Fitting an antibody Fv to pseudoazurin

The surface of pseudoazurin that this antibody Fv covered was mostly loops. It included a greasy patch rich in methionine and proline, an acidic loop, and a helical stretch bearing both positive and negative charges. All structures and binding effects here came from computation, not measurement.

The target sequence: MKTWLVAAWLCCSAGMATAAEHTVQMLNSGPEGSMVFSPQYLTVAVGDTVRFKAVNSGHYVRSLALPDGVEPWLSEEDQDYSVRIDQPGVYFYMCPPHLMMAMVGIIQAGAPVNLAQVREVAADKRGRILMNGPRFDALLGRLR

The starting heavy and light variable domains: VH: EVQLVQSGPELKKPGASVKVSCKASGYTFTNFVINWVRQAPGQGLEWMGWIFVAIGVPTYADDFKGRFVFSLDTSVSTAYLQISSLKAEDTAVYYCERQSLKTNWGQGTLVTVSS VL: DIQVTQSPSSLSASVGDRVTITCITSTDRNDDLNWYQQKPGKVPKLLISGPINLIPGVPSRFSGSGSGTDFTLTISSLQPEDVATYYCLQEYGLLPTFGQGTKVEIK

This is the structural model for those sequences.
């Protein structure tokens, strides 16, 4: 009798990937200058959550360009705001009263599937930037 | 709480001047634009322009270039609209506004120009 | 210059009716279209920010739609307190422009 029939049991432990939470601060003054989301450019994984923290008063979040199938963003003024990033692509957003001061931000999740859309919207908004124009240009120049 | 409080109604004769004030409170005045909007009696809203408070630079819509001047006194958080050489057609309510999700409009200032 | 044509200029409807107001802009690049309500003798109030985002506290019977050149404000079931003049505002570029306004009355 041969006693060595070892059935290789593949234990598939389905490790539940824990979604990460990221913080973006809404600031009157930060390392990147005046009227700023910090960080301005955030890379996340699909399934992660981003929390916008209303550190200073007078700020809120509105989307400018989002991947297909993502609902538009509009937070309440002076409130923290959380979004789950469910689609790959580039999430471009602003603080509306401070658009002319280049208070915009980018979240990138995976492949930048809507890059052309984001660049078109950014070009449309560029004419409204009166302060911090080089900051706006540098941020959009990081898109890959 | 954000408030914009405007000066009271004005009754003027043609050719005179008027200066409407808009005092801001409840926020950092220099962090925002102040917009000016006109509404003649029984008429619609007209965008007159805005002033970028941080640098004191105004922008006017075409119909409001010339006799209409936006100015500021940042020491008292106040924006001003001055209208010179008043005409009867300048009779209107004039609003100041700060962009917000809530209503951050001044209460309006009625300027009446009649002989 | 961006031109905005708002229609109709006025309408009269019964309580419970669906009301539709339209703005057409001269450019298809305008996603910054807002809707304001002005009740008689009151200051204007923002209802909808660019062009579909309902402002917190505004009743859910109000909705905005559209993109490009054609934008619509809908009141799904008109109420007596909705008697007002409604304005769209386009914000493409540096100089915003109001539509001409739509006066809404109850029959």
């Amino acid at each position: 009798m041969k006693t060595w029939l070892v059935a290789a049991w593949l234990c598939c432990s389905a490790g539940m990937a824990t979604a990460a939470e990221h913080t973006v601060q809404m600031l009157n003054s930060g390392p990147e200058g005046s009227m700023v989301f910090s960080p301005q450019y955030l890379t996340v994984a699909v399934g992660d959550t981003v929390r916008f923290k209303a550190v200073n008063s007078g700020h809120y979040v509105r989307s400018l360009a989002l991947p297909d199938g993502v609902e538009p963003w509009l937070s309440e003024e002076d409130q923290d705001y959380s979004v789950r990033i469910d689609q790959p692509g580039v999430y471009f957003y602003m603080c509306p009263p401070h658009l002319m001061m280049a208070m915009v931000g980018i979240i990138q999740a995976g492949a930048p599937v809507n890059l052309a859309q984001v660049r078109e919207v950014a070009a449309d908004k560029r004419g409204r930037i009166l302060m911090n124009g080089p900051r706006f240009d540098a941020l959009l120049g990081r898109l890959r | 709480e954000v408030q914009l409080v405007q000066s009271g109604p004005e009754l003027k004769k043609p050719g005179a001047s008027v200066k409407v004030s808009c005092k801001a409170s409840g926020y950092t005045f220099t962090n925002f634009v102040i917009n000016w909007v006109r509404q003649a009696p029984g008429q619609g809203l007209e965008w007159m322009g805005w002033i970028f408070v941080a640098i004191g630079v105004p922008t006017y819509a075409d119909d409001f270039k010339g006799r209409f001047v936006f100015s500021l006194d940042t020491s008292v958080s106040t924006a001003y609209l001055q209208i010179s050489s008043l005409k009867a057609e300048d009779t209107a309510v004039y609003y100041c506004e700060r962009q917000s999700l809530k209503t951050n409009w001044g209460q309006g200032t009625l300027v009446t120009v009649s002989s | 210059d961006i031109q905005v044509t708002q229609s109709p200029s006025s309408l009269s409807a019964s309580v419970g009716d669906r009301v539709t107001i339209t703005c057409i802009t001269s450019t298809d690049r305008n996603d910054d279209l807002n809707w304001y309500q002005q009740k008689p003798g009151k200051v204007p109030k923002l209802l909808i920010s660019g062009p579909i985002n309902l402002i917190p506290g505004v009743p859910s019977r109000f909705s905005g739609s559209g993109s490009g050149t054609d934008f619509t404000l809908t009141i799904s079931s008109l109420q007596p307190e909705d008697v007002a003049t409604y304005y769209c505002l386009q914000e493409y570029g540096l100089l915003p422009t109001f539509g001409q306004g739509t006066k809404v009355e109850i029959k």

Numbering runs sequentially along each chain, with no antibody scheme. I will label binder residues heavy or light, so unlabelled residues belong to the target. Each mutant was made from the best design up to that point, which I call the parent.

We begin in CDR-H3 with heavy L101R, where the leucine had rested against target Y60 and L74. The variant was dropped, as it was predicted to bind worse. Arginine kept those contacts and added hydrogen bonds to the S75 backbone and, through its own backbone, to E77. However, heavy Q99 left P96 and light I52 left P72, so the long, charged side chain may have unsettled its surroundings.

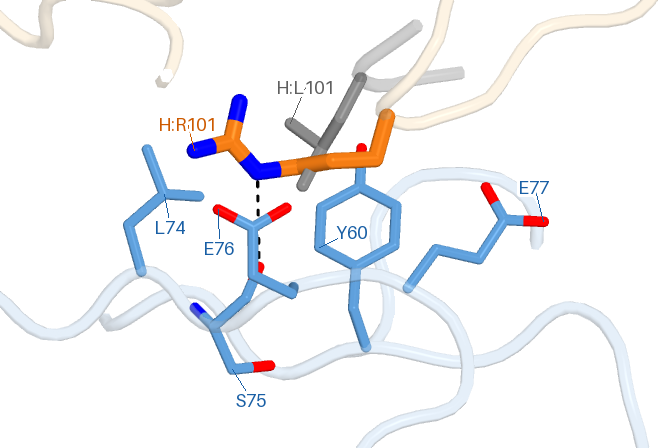
Heavy L101R is shown with the old side chain gray, the new one orange, and target Y60, L74, S75, E76 and E77 blue. The close-ups each come from a single predicted structure, whose polar contacts are dashed; some don't hold up in repeat predictions, and the text doesn't count them.

Next, heavy V33Y in CDR-H1 was paired with light E91R in CDR-L3. The valine had touched M100, while the glutamate had held R128 by a salt bridge and a backbone hydrogen bond. Against the parent, the pair was predicted to make a far poorer binder. The model could not place it reliably on the target, so no contacts explained the loss.

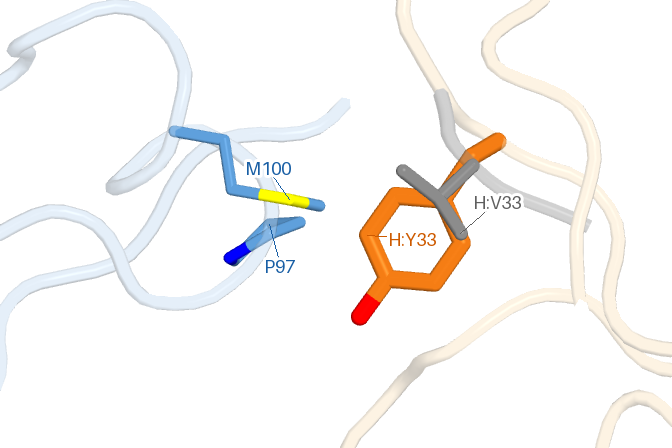
Heavy V33Y is shown with target P97 and M100.

Heavy R98K altered a CDR-H3 arginine that formed a salt bridge with E77. The predicted binding outlook was neutral, and the parent stayed. Lysine only grazed E77, while heavy L101 gained a backbone hydrogen bond to E77 and left L74. Perhaps these shifts offset one another.

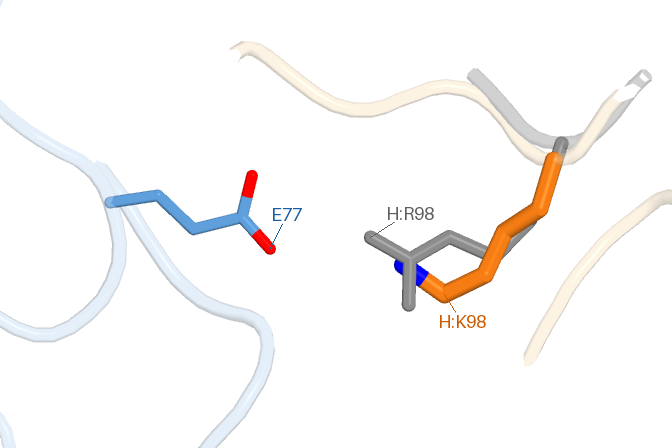
Heavy R98K is shown with target E77.

Light E91R then came alone, replacing the glutamate that paired with R128. This variant was computed to bind worse and was discarded. The arginine found no stable partner, and light D32 lost its salt bridge to K125, although light R29 and light Y92 gained contacts with D124. Repulsion from R128 was a likely cause. The earlier pair had fallen further, suggesting that heavy V33Y added harm there.

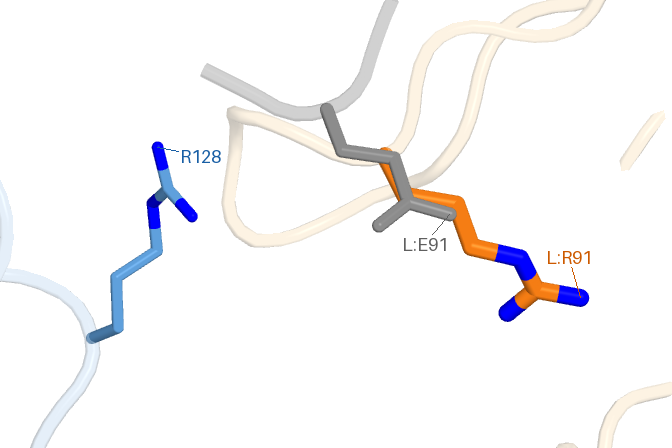
Light E91R is shown with target R128.

Heavy S100T added a methyl group to a CDR-H3 serine that hydrogen-bonded to E77. It was predicted to leave binding about unchanged and was not kept. Threonine preserved the bond and leaned on E77, and other contacts formed with E77 and R62, but heavy Q99 left P96. The hydroxyl common to both residues may have been what mattered.

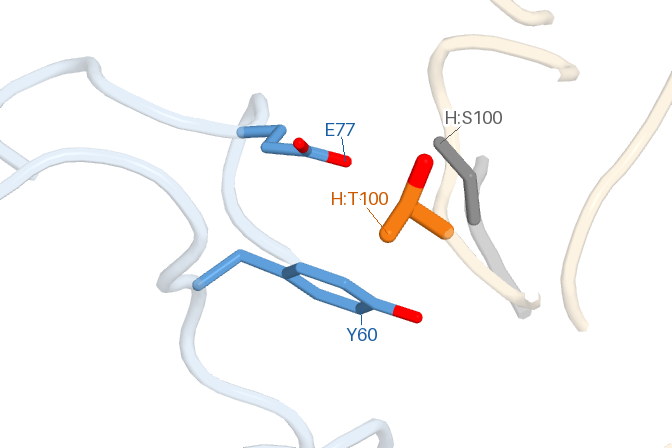
Heavy S100T is shown with target Y60 and E77.

Heavy F32S was combined with light E91D. The CDR-H1 phenylalanine had nestled against G58, P97 and H98, and the glutamate had engaged R128. The computed binding outlook was strongly negative, and the pair was dropped. No trustworthy arrangement of the complex emerged. Removing the ring and shortening the acid could each have contributed.

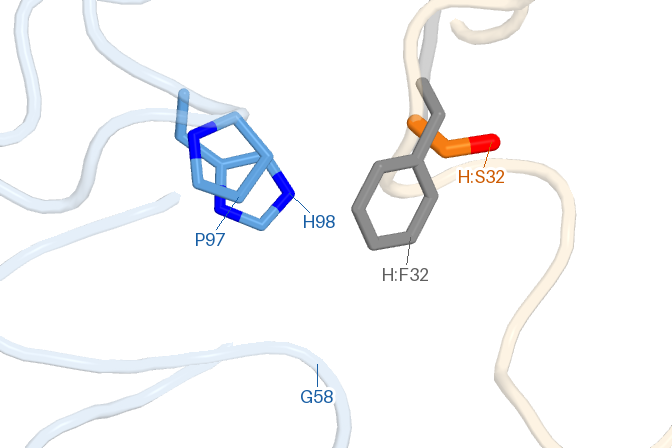
Heavy F32S is shown with target G58, P97 and H98.

Heavy F32H replaced the same ring, alongside light N34W at a CDR-L1 position with no lasting target contact. This variant was set aside, with weaker binding predicted. Histidine touched only G58, and tryptophan merely brushed Y60. Backbone hydrogen bonds to E77 and R62 appeared elsewhere, but contacts with P96, L74 and K125 were lost. Either mutation might have disturbed the fit.

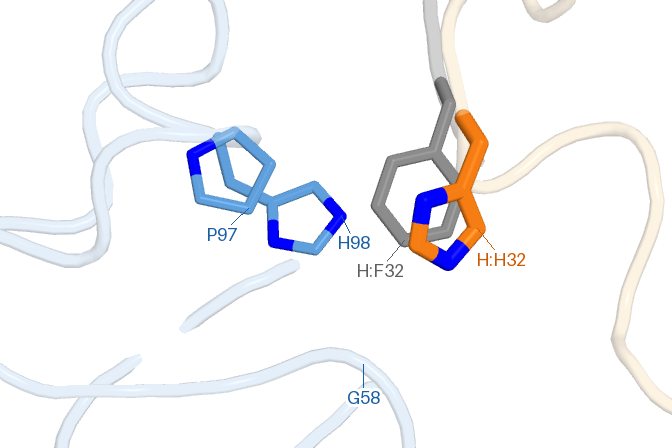
Heavy F32H from the double mutant is shown with target G58, P97 and H98.

Heavy F32H by itself again changed the residue lying on G58, P97 and H98. Against the parent, it was predicted to give a poorer binder. Histidine retained P97 and H98 but lost G58, suggesting that a smaller, more polar ring filled this site less well.

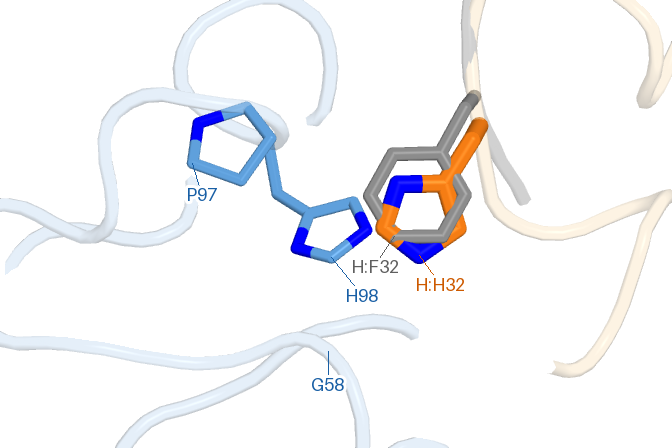
Heavy F32H is shown with target G58, P97 and H98.

Heavy F32D put an acid in place of that phenylalanine. The modelled binding outlook was negative, so phenylalanine remained. Aspartate scarcely reached H98. Like histidine, it probably lacked the broad nonpolar face that suits a proline ring and an exposed stretch of backbone.

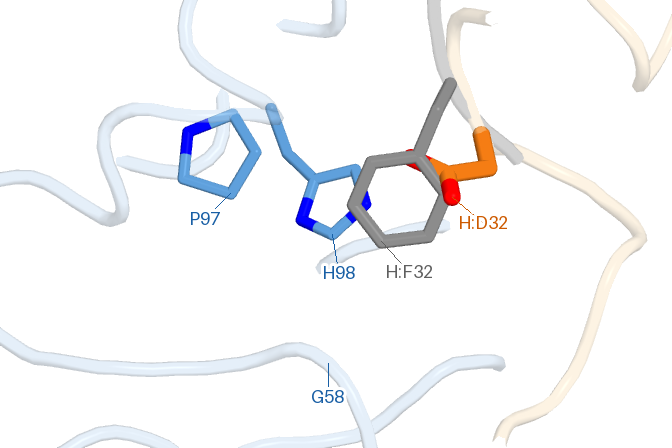
Heavy F32D is shown with target G58, P97 and H98.

In CDR-L2, light G50A changed a glycine that only skimmed R62. The variant was predicted to bind better and became the parent. Alanine settled against R62, light D31 gained a backbone hydrogen bond to that arginine, and heavy L101 engaged E77. Heavy Q99 lost P96, and light G93 lost its bond to R128. The methyl group plausibly filled a small gap beside R62.

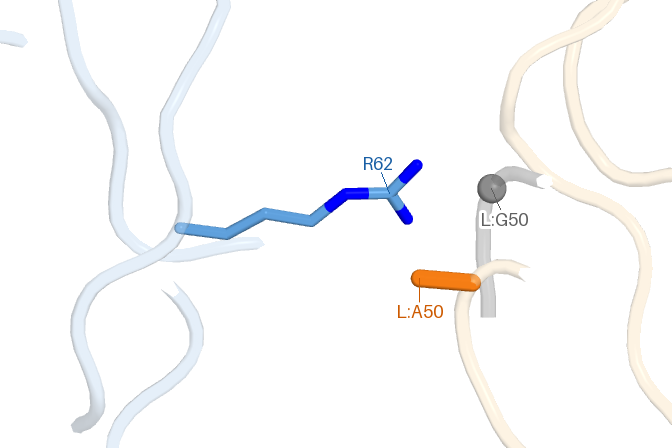
Light G50A is shown with target R62.

Heavy F52L changed a CDR-H2 ring that lay across M100, M101, L130 and M131. Against the new parent, it was predicted to make a better binder and was carried forward. Leucine gave up M100 but held the rest, and heavy A54 now reached M131. A smaller hydrophobic side chain may have let the loop sit closer.

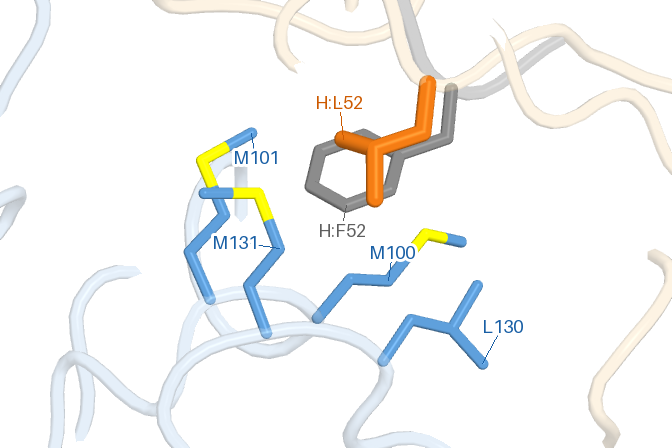
Heavy F52L is shown with target M100, M101, L130 and M131.

Light G93Q gave a side chain to a CDR-L3 glycine whose backbone, in this parent, again hydrogen-bonded to R128. The expected effect on binding was neutral, and glycine stayed. Glutamine made only glancing contact with R128, hinting that the bond contributed little.

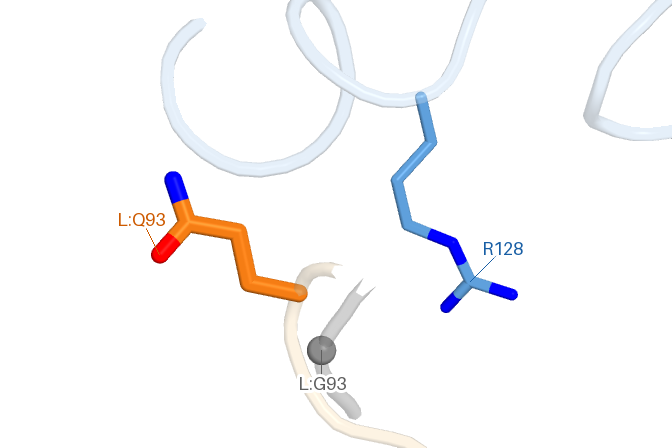
Light G93Q is shown with target R128.

Light R29S shortened a CDR-L1 arginine that by now just brushed E120 and D124. The variant showed neither gain nor loss in predicted binding and was not adopted. Serine made no persistent contact. Elsewhere, contacts formed with P96, L64 and K125, while heavy W50 left L130. This arginine seemed peripheral.

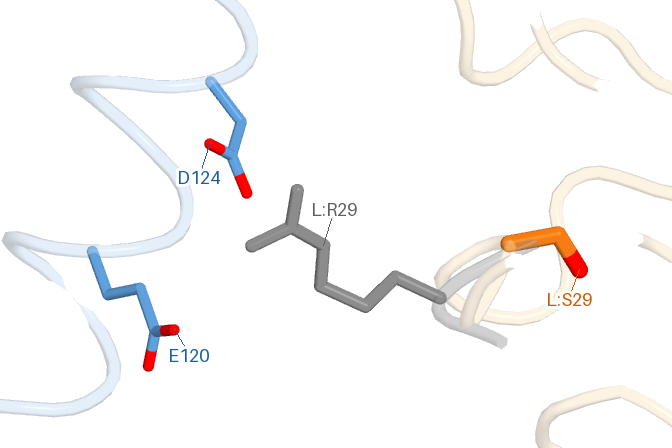
Light R29S is shown with target E120 and D124.

Light G93H revisited the glycine whose backbone bonded to R128. It was predicted to leave binding much as it was, so the parent stood. Histidine hardly touched R128, and heavy W50 lost L130. As with glutamine, the added side chain apparently found little to hold.

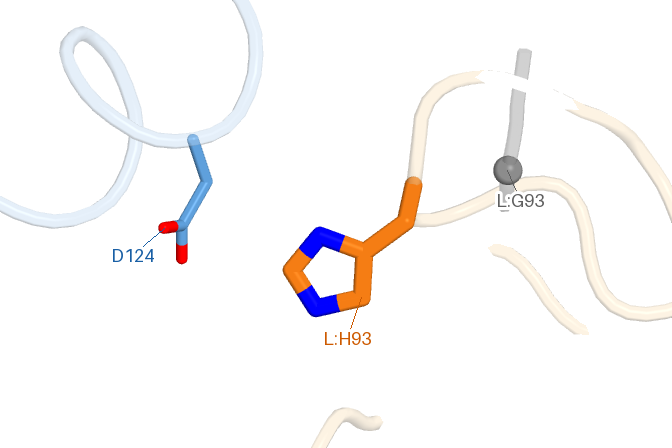
Light G93H is shown with target D124.

Heavy L101Q came together with light N53L in CDR-L2. The heavy chain leucine had been lying against Y60 and E77, with a backbone hydrogen bond to E77, and the light chain asparagine had touched L74. The predicted binding outlook was positive, and both mutations were kept. Glutamine preserved the leucine's contacts, reached E76, and hydrogen-bonded to the backbones of S75 and E77. Light L53 covered P72 as well as L74. A neutral amide may have fitted the acidic loop more easily than arginine had, while leucine probably suited the nonpolar stretch beside it. Neither mutation was tried alone, so the credit belonged to the pair.

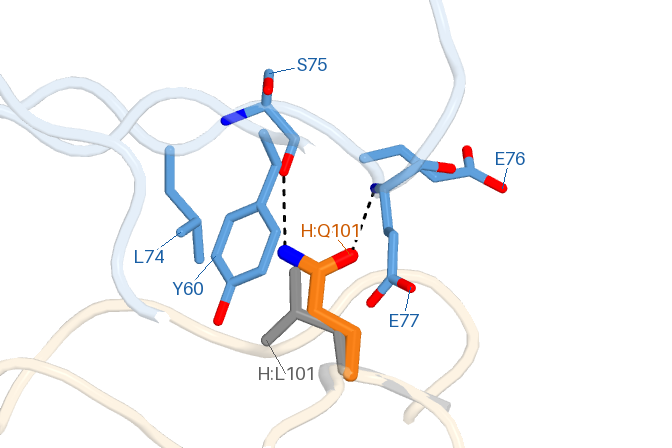
Heavy L101Q is shown with target Y60, L74, S75, E76 and E77.

Heavy I55F was paired with light D32Q. The CDR-H2 isoleucine had rested on M131, and the CDR-L1 aspartate had formed salt bridges with R62, K125 and R128. The variant was predicted to bind worse and was dropped. Phenylalanine found no consistent contact, and glutamine made only a hydrogen bond to R62. Removing an acid from that basic cluster was a plausible cost, though it could not be separated from the lost packing.

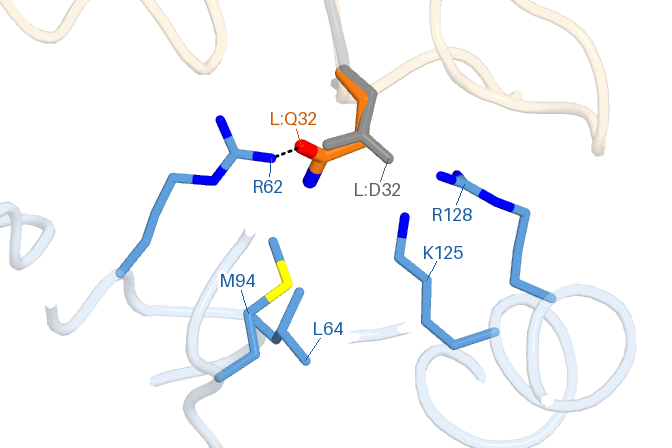
Light D32Q is shown with target R62, L64, M94, K125 and R128.

The best design overall carried heavy F52L, heavy L101Q, light G50A and light N53L. It was predicted to bind far better than the start, and its interface was modelled with confidence.

Its sequence: VH: EVQLVQSGPELKKPGASVKVSCKASGYTFTNFVINWVRQAPGQGLEWMGWILVAIGVPTYADDFKGRFVFSLDTSVSTAYLQISSLKAEDTAVYYCERQSQKTNWGQGTLVTVSS VL: DIQVTQSPSSLSASVGDRVTITCITSTDRNDDLNWYQQKPGKVPKLLISAPILLIPGVPSRFSGSGSGTDFTLTISSLQPEDVATYYCLQEYGLLPTFGQGTKVEIK

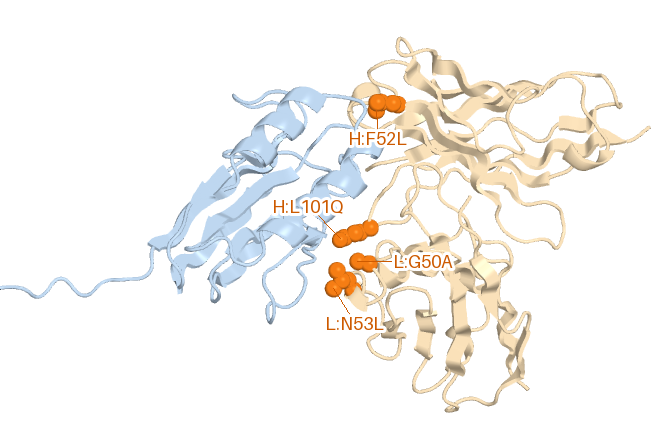
The final complex is shown with the target pale blue, the binder pale orange, and side chains that differ from the start as orange spheres.

So what did this target want from a binder? Facing the basic cluster of R62, K125 and R128, the predictions favored keeping the acids light D32 and light E91, with a small methyl group from light A50 against R62. On the greasy patch they favored aromatic heavy F32 over G58, P97 and H98, and aliphatic heavy L52 against M101, L130 and M131, with heavy W50 and heavy I55 alongside. Along the loop from P72 to E77, they favored the pairing of nonpolar light L53 with the neutral amide of heavy Q101, while heavy R98 and heavy S100 held E77.

Conservative swaps at heavy R98 and heavy S100, and the changes tried at light R29 and light G93, made little predicted difference. The predictions argued against arginine at light 91 or heavy 101, and against smaller, polar residues at heavy 32. Less certainly, because these came only in pairs, they also disfavored aromatic bulk at heavy 33 or heavy 55 and loss of the charge at light 32.